User: The target is a DUF4258 domain-containing protein from Acetobacterium.

Target sequence: MKIEDLRGLYEKDVVFFTQHVIERCKQRNIRPKHIRIAVMSGSIIEDYPDDFLTPSCLILGYIAPDTPLHIVIASNGESAKIVTAYYPDPDKWMSDMKTRKEFEQ

Starting nanobody sequence: EVQLLESGGGEVQPGGSLRLSCAASGFAISLVYMSWYRQAPGKQREWVSVINFDLETAYAESVKGRFTISRDNAKNTLYLQMSSLRAEDTAVYYCAKQDIDTGDRGLYWGQGTLVTVKP

Every structure and outcome here is predicted, and none comes from measurement.

What do the binder replacements E56D and T102D do together?

Reply: Predicted affinity decreases, so the starting design remains the current lead. In CDR2, Asp56 keeps the salt bridge that Glu56 makes with target Lys81 and also touches target Leu53. In CDR3, Thr102 only grazes the target, whereas Asp102 pairs with its Lys92. Binder Asp101 also gains a backbone hydrogen bond to target Thr84. These added contacts do not explain the decline, and neither replacement can be blamed alone.

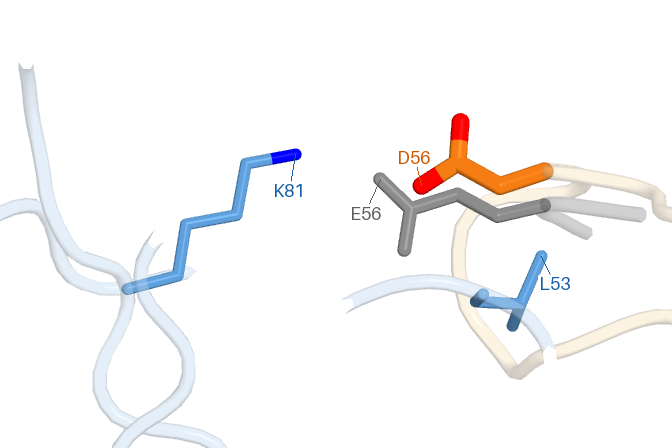
E56D is shown with the old side chain in gray, the new one in orange, and target Leu53 and Lys81 in blue. These views use one predicted model apiece and draw its polar contacts as dashes; a bond that most other predictions lack is treated as absent in the text.

User: What about A28T?

Reply: Predicted binding is essentially unchanged, and the replacement is not kept. Neither alanine nor threonine at this CDR1 position has a lasting contact with the target.

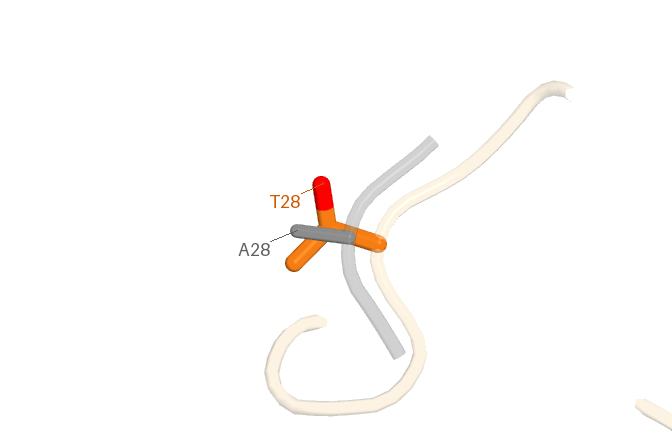
A28T is shown with no target residue close enough to draw.

User: How does a variant with D101E and R105L fare?

Reply: It is far less likely to bind, by the model, and is dropped. In the current lead's CDR3, Asp101 forms salt bridges with target Arg24 and Arg28 and hydrogen bonds with target His20 and Thr84. Binder Arg105 lies against target Tyr48 and pairs with target Asp51. The variant cannot be placed reliably, so its contacts are unknown. Lengthening the acid, removing the positive charge, or both could be responsible.

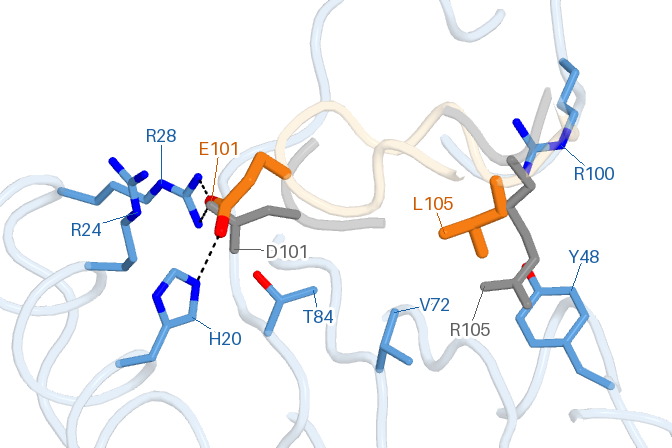
D101E and R105L appear with target residues including His20, Arg24, Arg28, Tyr48 and Thr84.

User: What happens with I29F?

Reply: Predicted affinity increases, and this variant becomes the current lead. Neither Ile29 nor Phe29 steadily touches the target, but nearby binder Leu31 now rests against target Arg24. The larger ring may act indirectly, by adjusting how CDR1 sits.

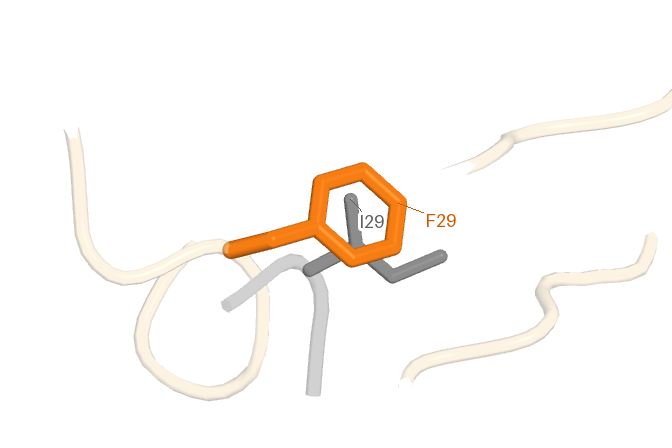
I29F is shown with no target residue within drawing range.

User: And G103R?

Reply: Predicted binding is greatly reduced, so Gly103 stays. This CDR3 glycine makes a backbone hydrogen bond to target Arg100, while the arginine variant has no dependable bound arrangement. A long, positive side chain may be unwelcome among the target's basic residues, or the loop may need a backbone shape that glycine adopts more easily.

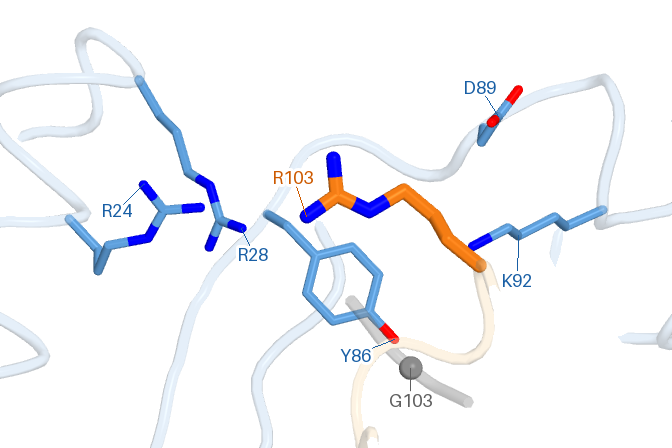
The G103R variant is laid onto the earlier design's pose, beside target Arg24, Arg28, Tyr86, Asp89 and Lys92.

User: What does G106E do?

Reply: It is expected to help, and joins I29F in the current lead. This CDR3 position has no consistent contact with the target before or after, so the contacts do not explain the gain.

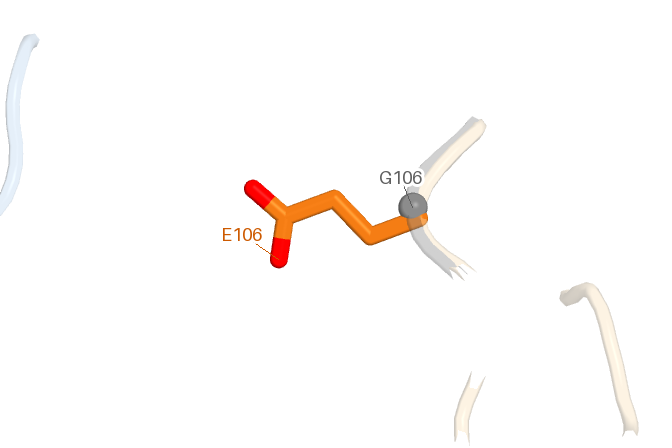
G106E is shown without target residues, as none is close enough.

User: How about F29V together with E56G?

Reply: Predicted affinity decreases sharply, and neither is kept. Gly56 loses the salt bridge to target Lys81 and only brushes target Leu53. Val29, like Phe29, stays off the target, but binder Leu31 loses its contact with target Arg24. Either loss could matter, and this variant does not separate them.

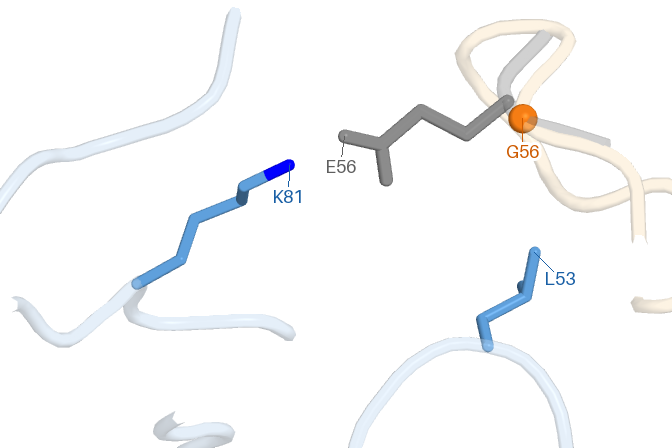
E56G appears with target Leu53 and Lys81.

User: What does A28T do on the current lead?

Reply: Again, predicted binding is about the same, so Ala28 stays. Even with Phe29 next door, neither side chain engages the target.

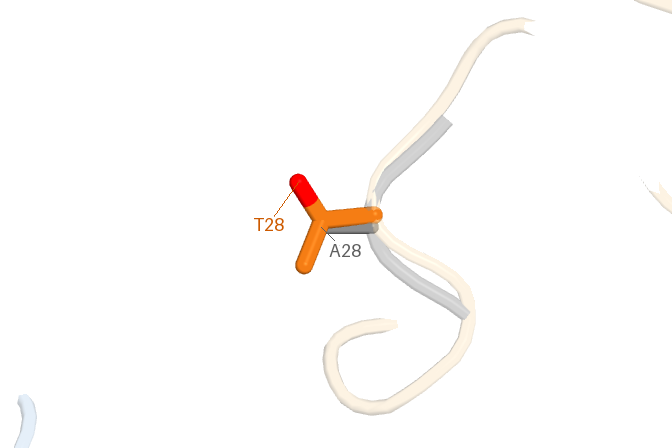
A28T is shown with no target residue near enough to include.

User: What comes of combining S35Y and V50I?

Reply: Predicted binding is improved, and both replacements enter the current lead. In CDR1, Ser35 has no stable target contact, while Tyr35 reaches target Phe52. In CDR2, Ile50 keeps valine's contact with target Leu53 and also meets target Phe52, although binder Tyr33 no longer lies against target Leu53. The larger side chains plausibly cover this hydrophobic target loop more fully, but the credit belongs to the pair.

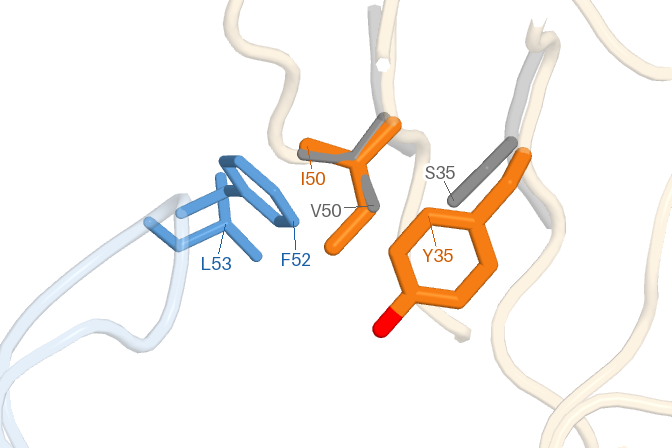
V50I and S35Y appear with target Phe52 and Leu53.

User: What about F53R?

Reply: This one is expected to hurt and is not carried forward. The binder's Phe53, in CDR2, sits against target His20 and Val83. Arg53 still touches the histidine but meets the valine through a hydrogen bond to its backbone. Binder Ile100 gains contact with that valine, binder Asp54 changes how it hydrogen bonds to target His20, and binder Asp101 loses its contacts with that histidine. An aromatic ring probably suits this partly nonpolar spot better and preserves the surrounding network.

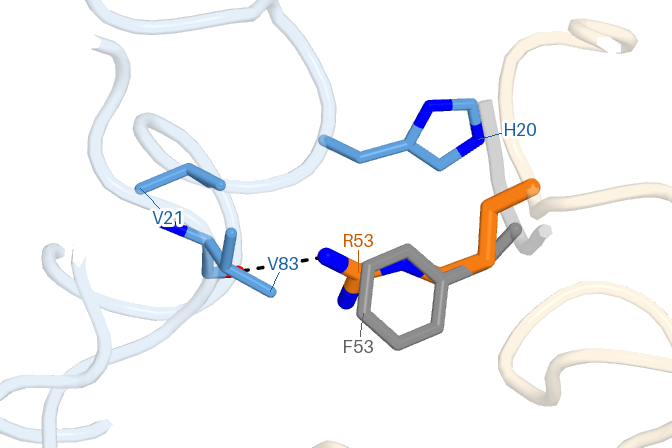
F53R appears with target His20, Val21 and Val83.

User: How does R105K compare?

Reply: Predicted affinity decreases, and the current lead keeps Arg105. Lysine retains both the contact with target Tyr48 and the salt bridge with target Asp51, so the contacts alone do not account for this. Arginine's flat guanidinium group may fit the ring and the carboxylate better than lysine's amine does.

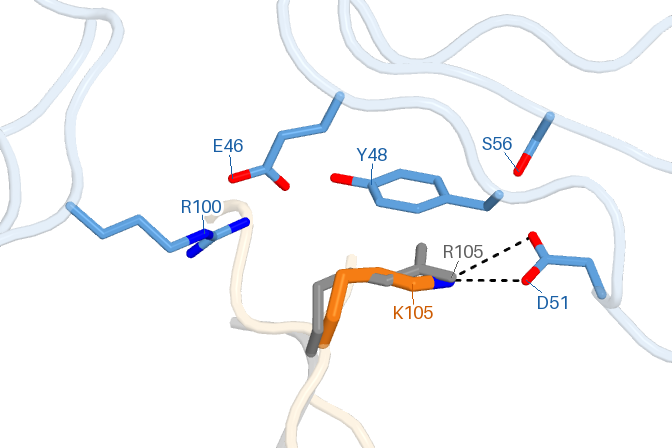
R105K appears with target Glu46, Tyr48, Asp51, Ser56 and Arg100.

User: What is the effect of D101F?

Reply: Predicted binding is much reduced, so the variant is set aside. Phe101 lies against target His20, Val21, Arg24 and Thr84 and makes backbone hydrogen bonds, but the salt bridges to target Arg24 and Arg28 are gone. Binder Phe53 also loses target Val83, and binder Asp54 alters its hydrogen bond to target His20. Nonpolar contact apparently cannot stand in for aspartate's charge pairing.

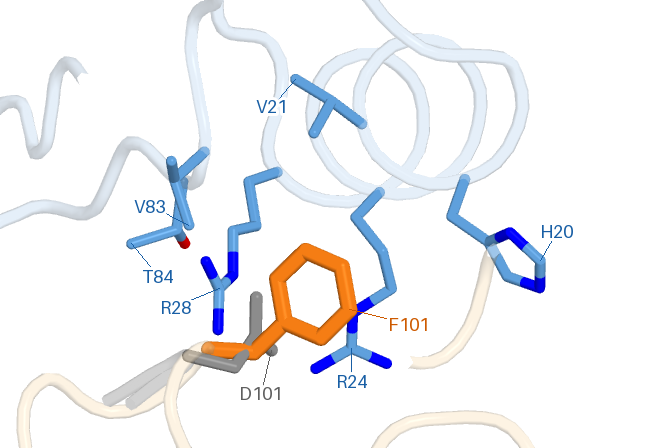
D101F appears with target His20, Val21, Arg24, Arg28, Val83 and Thr84.

User: And R105Y?

Reply: By the model, binding becomes far less likely, and the current lead stands. No trustworthy placement emerges to compare with arginine's contacts at target Tyr48 and Asp51. Tyrosine cannot form the salt bridge, which may be why it costs more than lysine does.

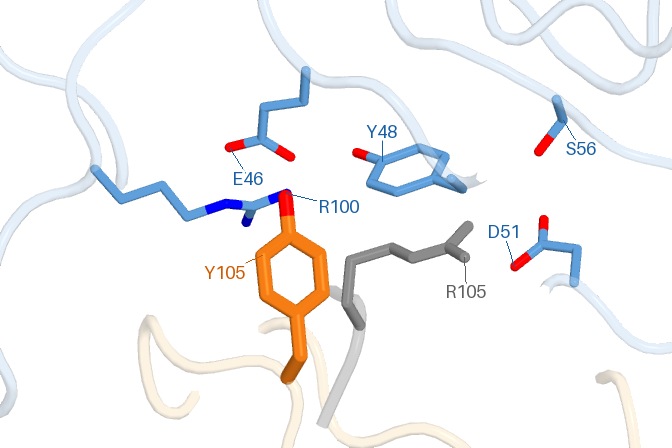
The R105Y variant is laid onto the earlier design's pose, beside target Glu46, Tyr48, Asp51, Ser56 and Arg100.

User: What does T102E change?

Reply: Predicted affinity stays about level, so Thr102 is retained. Threonine only skims target Arg28, Tyr86 and Lys92, whereas Glu102 forms salt bridges with target Arg24 and Arg28 and a backbone hydrogen bond to target Lys92. Binder Asp104 also pairs with that lysine, while binder Asp101 loses some contact with target His20. The new charge pairs may only repay the cost of stripping water from the charged groups.

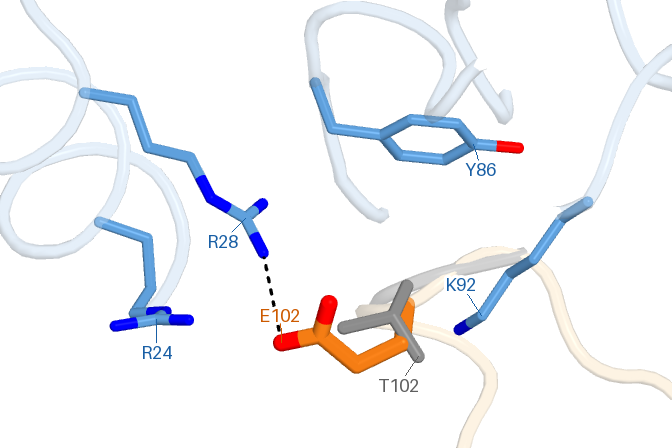
T102E appears with target Arg24, Arg28, Tyr86 and Lys92.

User: How does D101L fare?

Reply: It is expected to hurt badly and is not kept. Leu101 has backbone hydrogen bonds to target Arg28 and Thr84, but none of aspartate's salt bridges or side-chain hydrogen bonds. Binder Phe53 loses target Val83, and binder Asp54 loses its bond to the backbone of target His20. Leucine branches much as aspartate does, which suggests that shape alone is not enough.

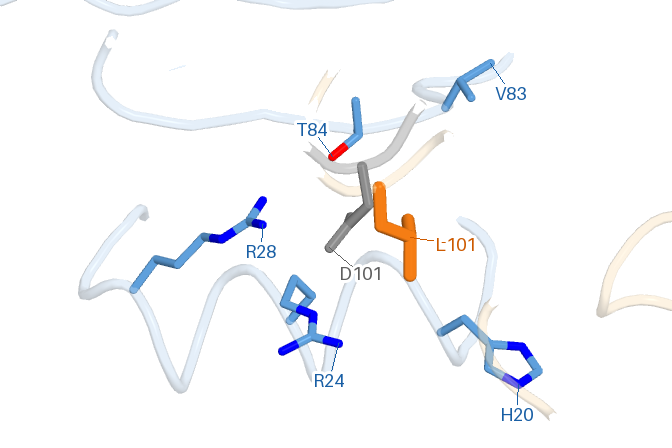
D101L appears with target His20, Arg24, Arg28, Val83 and Thr84.

User: What happens with A58W?

Reply: There is a large decrease in predicted affinity, and Ala58 stays. This CDR2 alanine lightly brushes target Phe52 and Leu53. Trp58 presses against that leucine, while binder Asn52 loses its contact with it. The bulky ring may disturb how the target loop sits against the binder, though so small a change in contacts does not fully explain the drop.

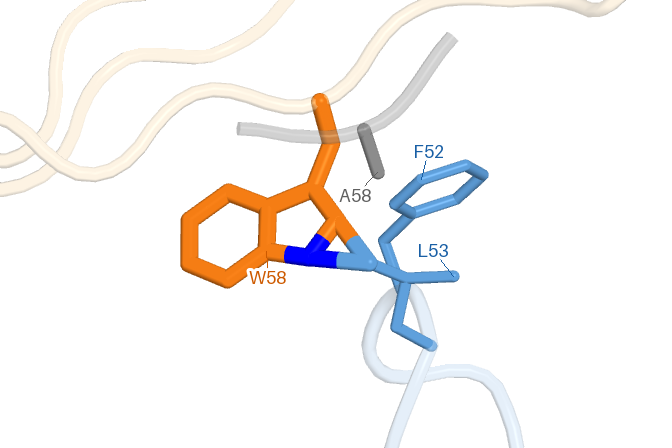
A58W appears with target Phe52 and Leu53.

User: What about D101Q?

Reply: Predicted binding is strongly reduced, so the current lead keeps Asp101. Gln101 preserves the hydrogen bonds to target His20 and Thr84 and the backbone bond to target Arg28, but loses the salt bridges. Binder Phe53 again loses target Val83. Together with the phenylalanine and leucine variants, this points to a need for negative charge. Length may matter too, but the poor outcome with glutamate cannot be separated from R105L.

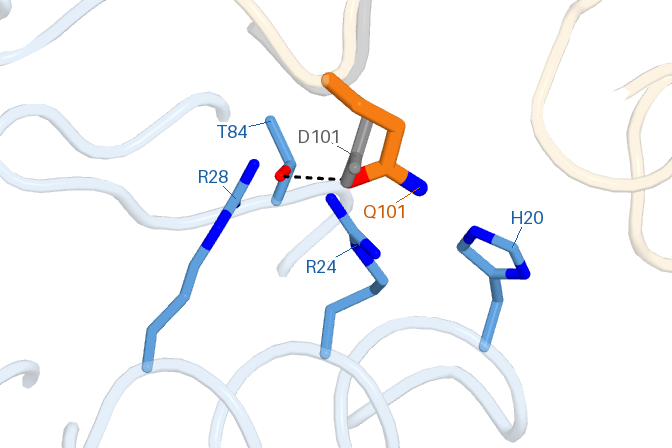
D101Q appears with target His20, Arg24, Arg28 and Thr84.

User: Which design is best overall?

Reply: It is the current lead, carrying I29F, S35Y, V50I and G106E. Its predicted binding is greatly improved over the start, and its interface is modelled with confidence.

Final sequence: EVQLLESGGGEVQPGGSLRLSCAASGFAFSLVYMYWYRQAPGKQREWVSIINFDLETAYAESVKGRFTISRDNAKNTLYLQMSSLRAEDTAVYYCAKQDIDTGDRELYWGQGTLVTVKP

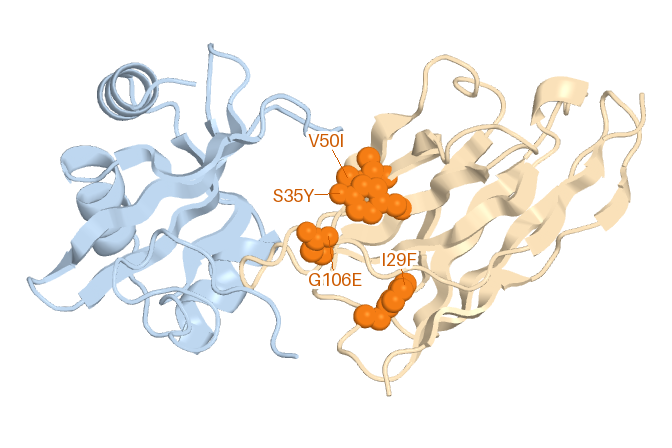
The whole final complex is shown with the target in pale blue, the binder in pale orange, and the side chains that differ from the start as orange spheres.

User: What does this target want from a binder?

Reply: The predictions favor specific charged side chains in CDR3: aspartate at 101, facing target Arg24, Arg28, His20 and Thr84, and arginine at 105, facing target Tyr48 and Asp51. Between them, they favor keeping Gly103, with its backbone hydrogen bond to target Arg100.

They also favor hydrophobic cover for target Phe52 and Leu53, supplied by binder Tyr35, Ile50 and framework Trp47, with binder Asn52 alongside. In CDR2, the aromatic Phe53 meets target His20 and Val83, Asp54 hydrogen bonds to target Thr18 and His20, and Glu56 pairs with target Lys81. Binder Phe29 and Glu106 are expected to help without steady target contact of their own.

The predictions argue against neutral side chains at binder position 101, replacing Arg105 even with lysine, arginine at 53 or 103, and tryptophan at 58. Extra salt bridges from position 102 bring no predicted gain, so preserving the existing charge pairs appears to matter more than adding new ones.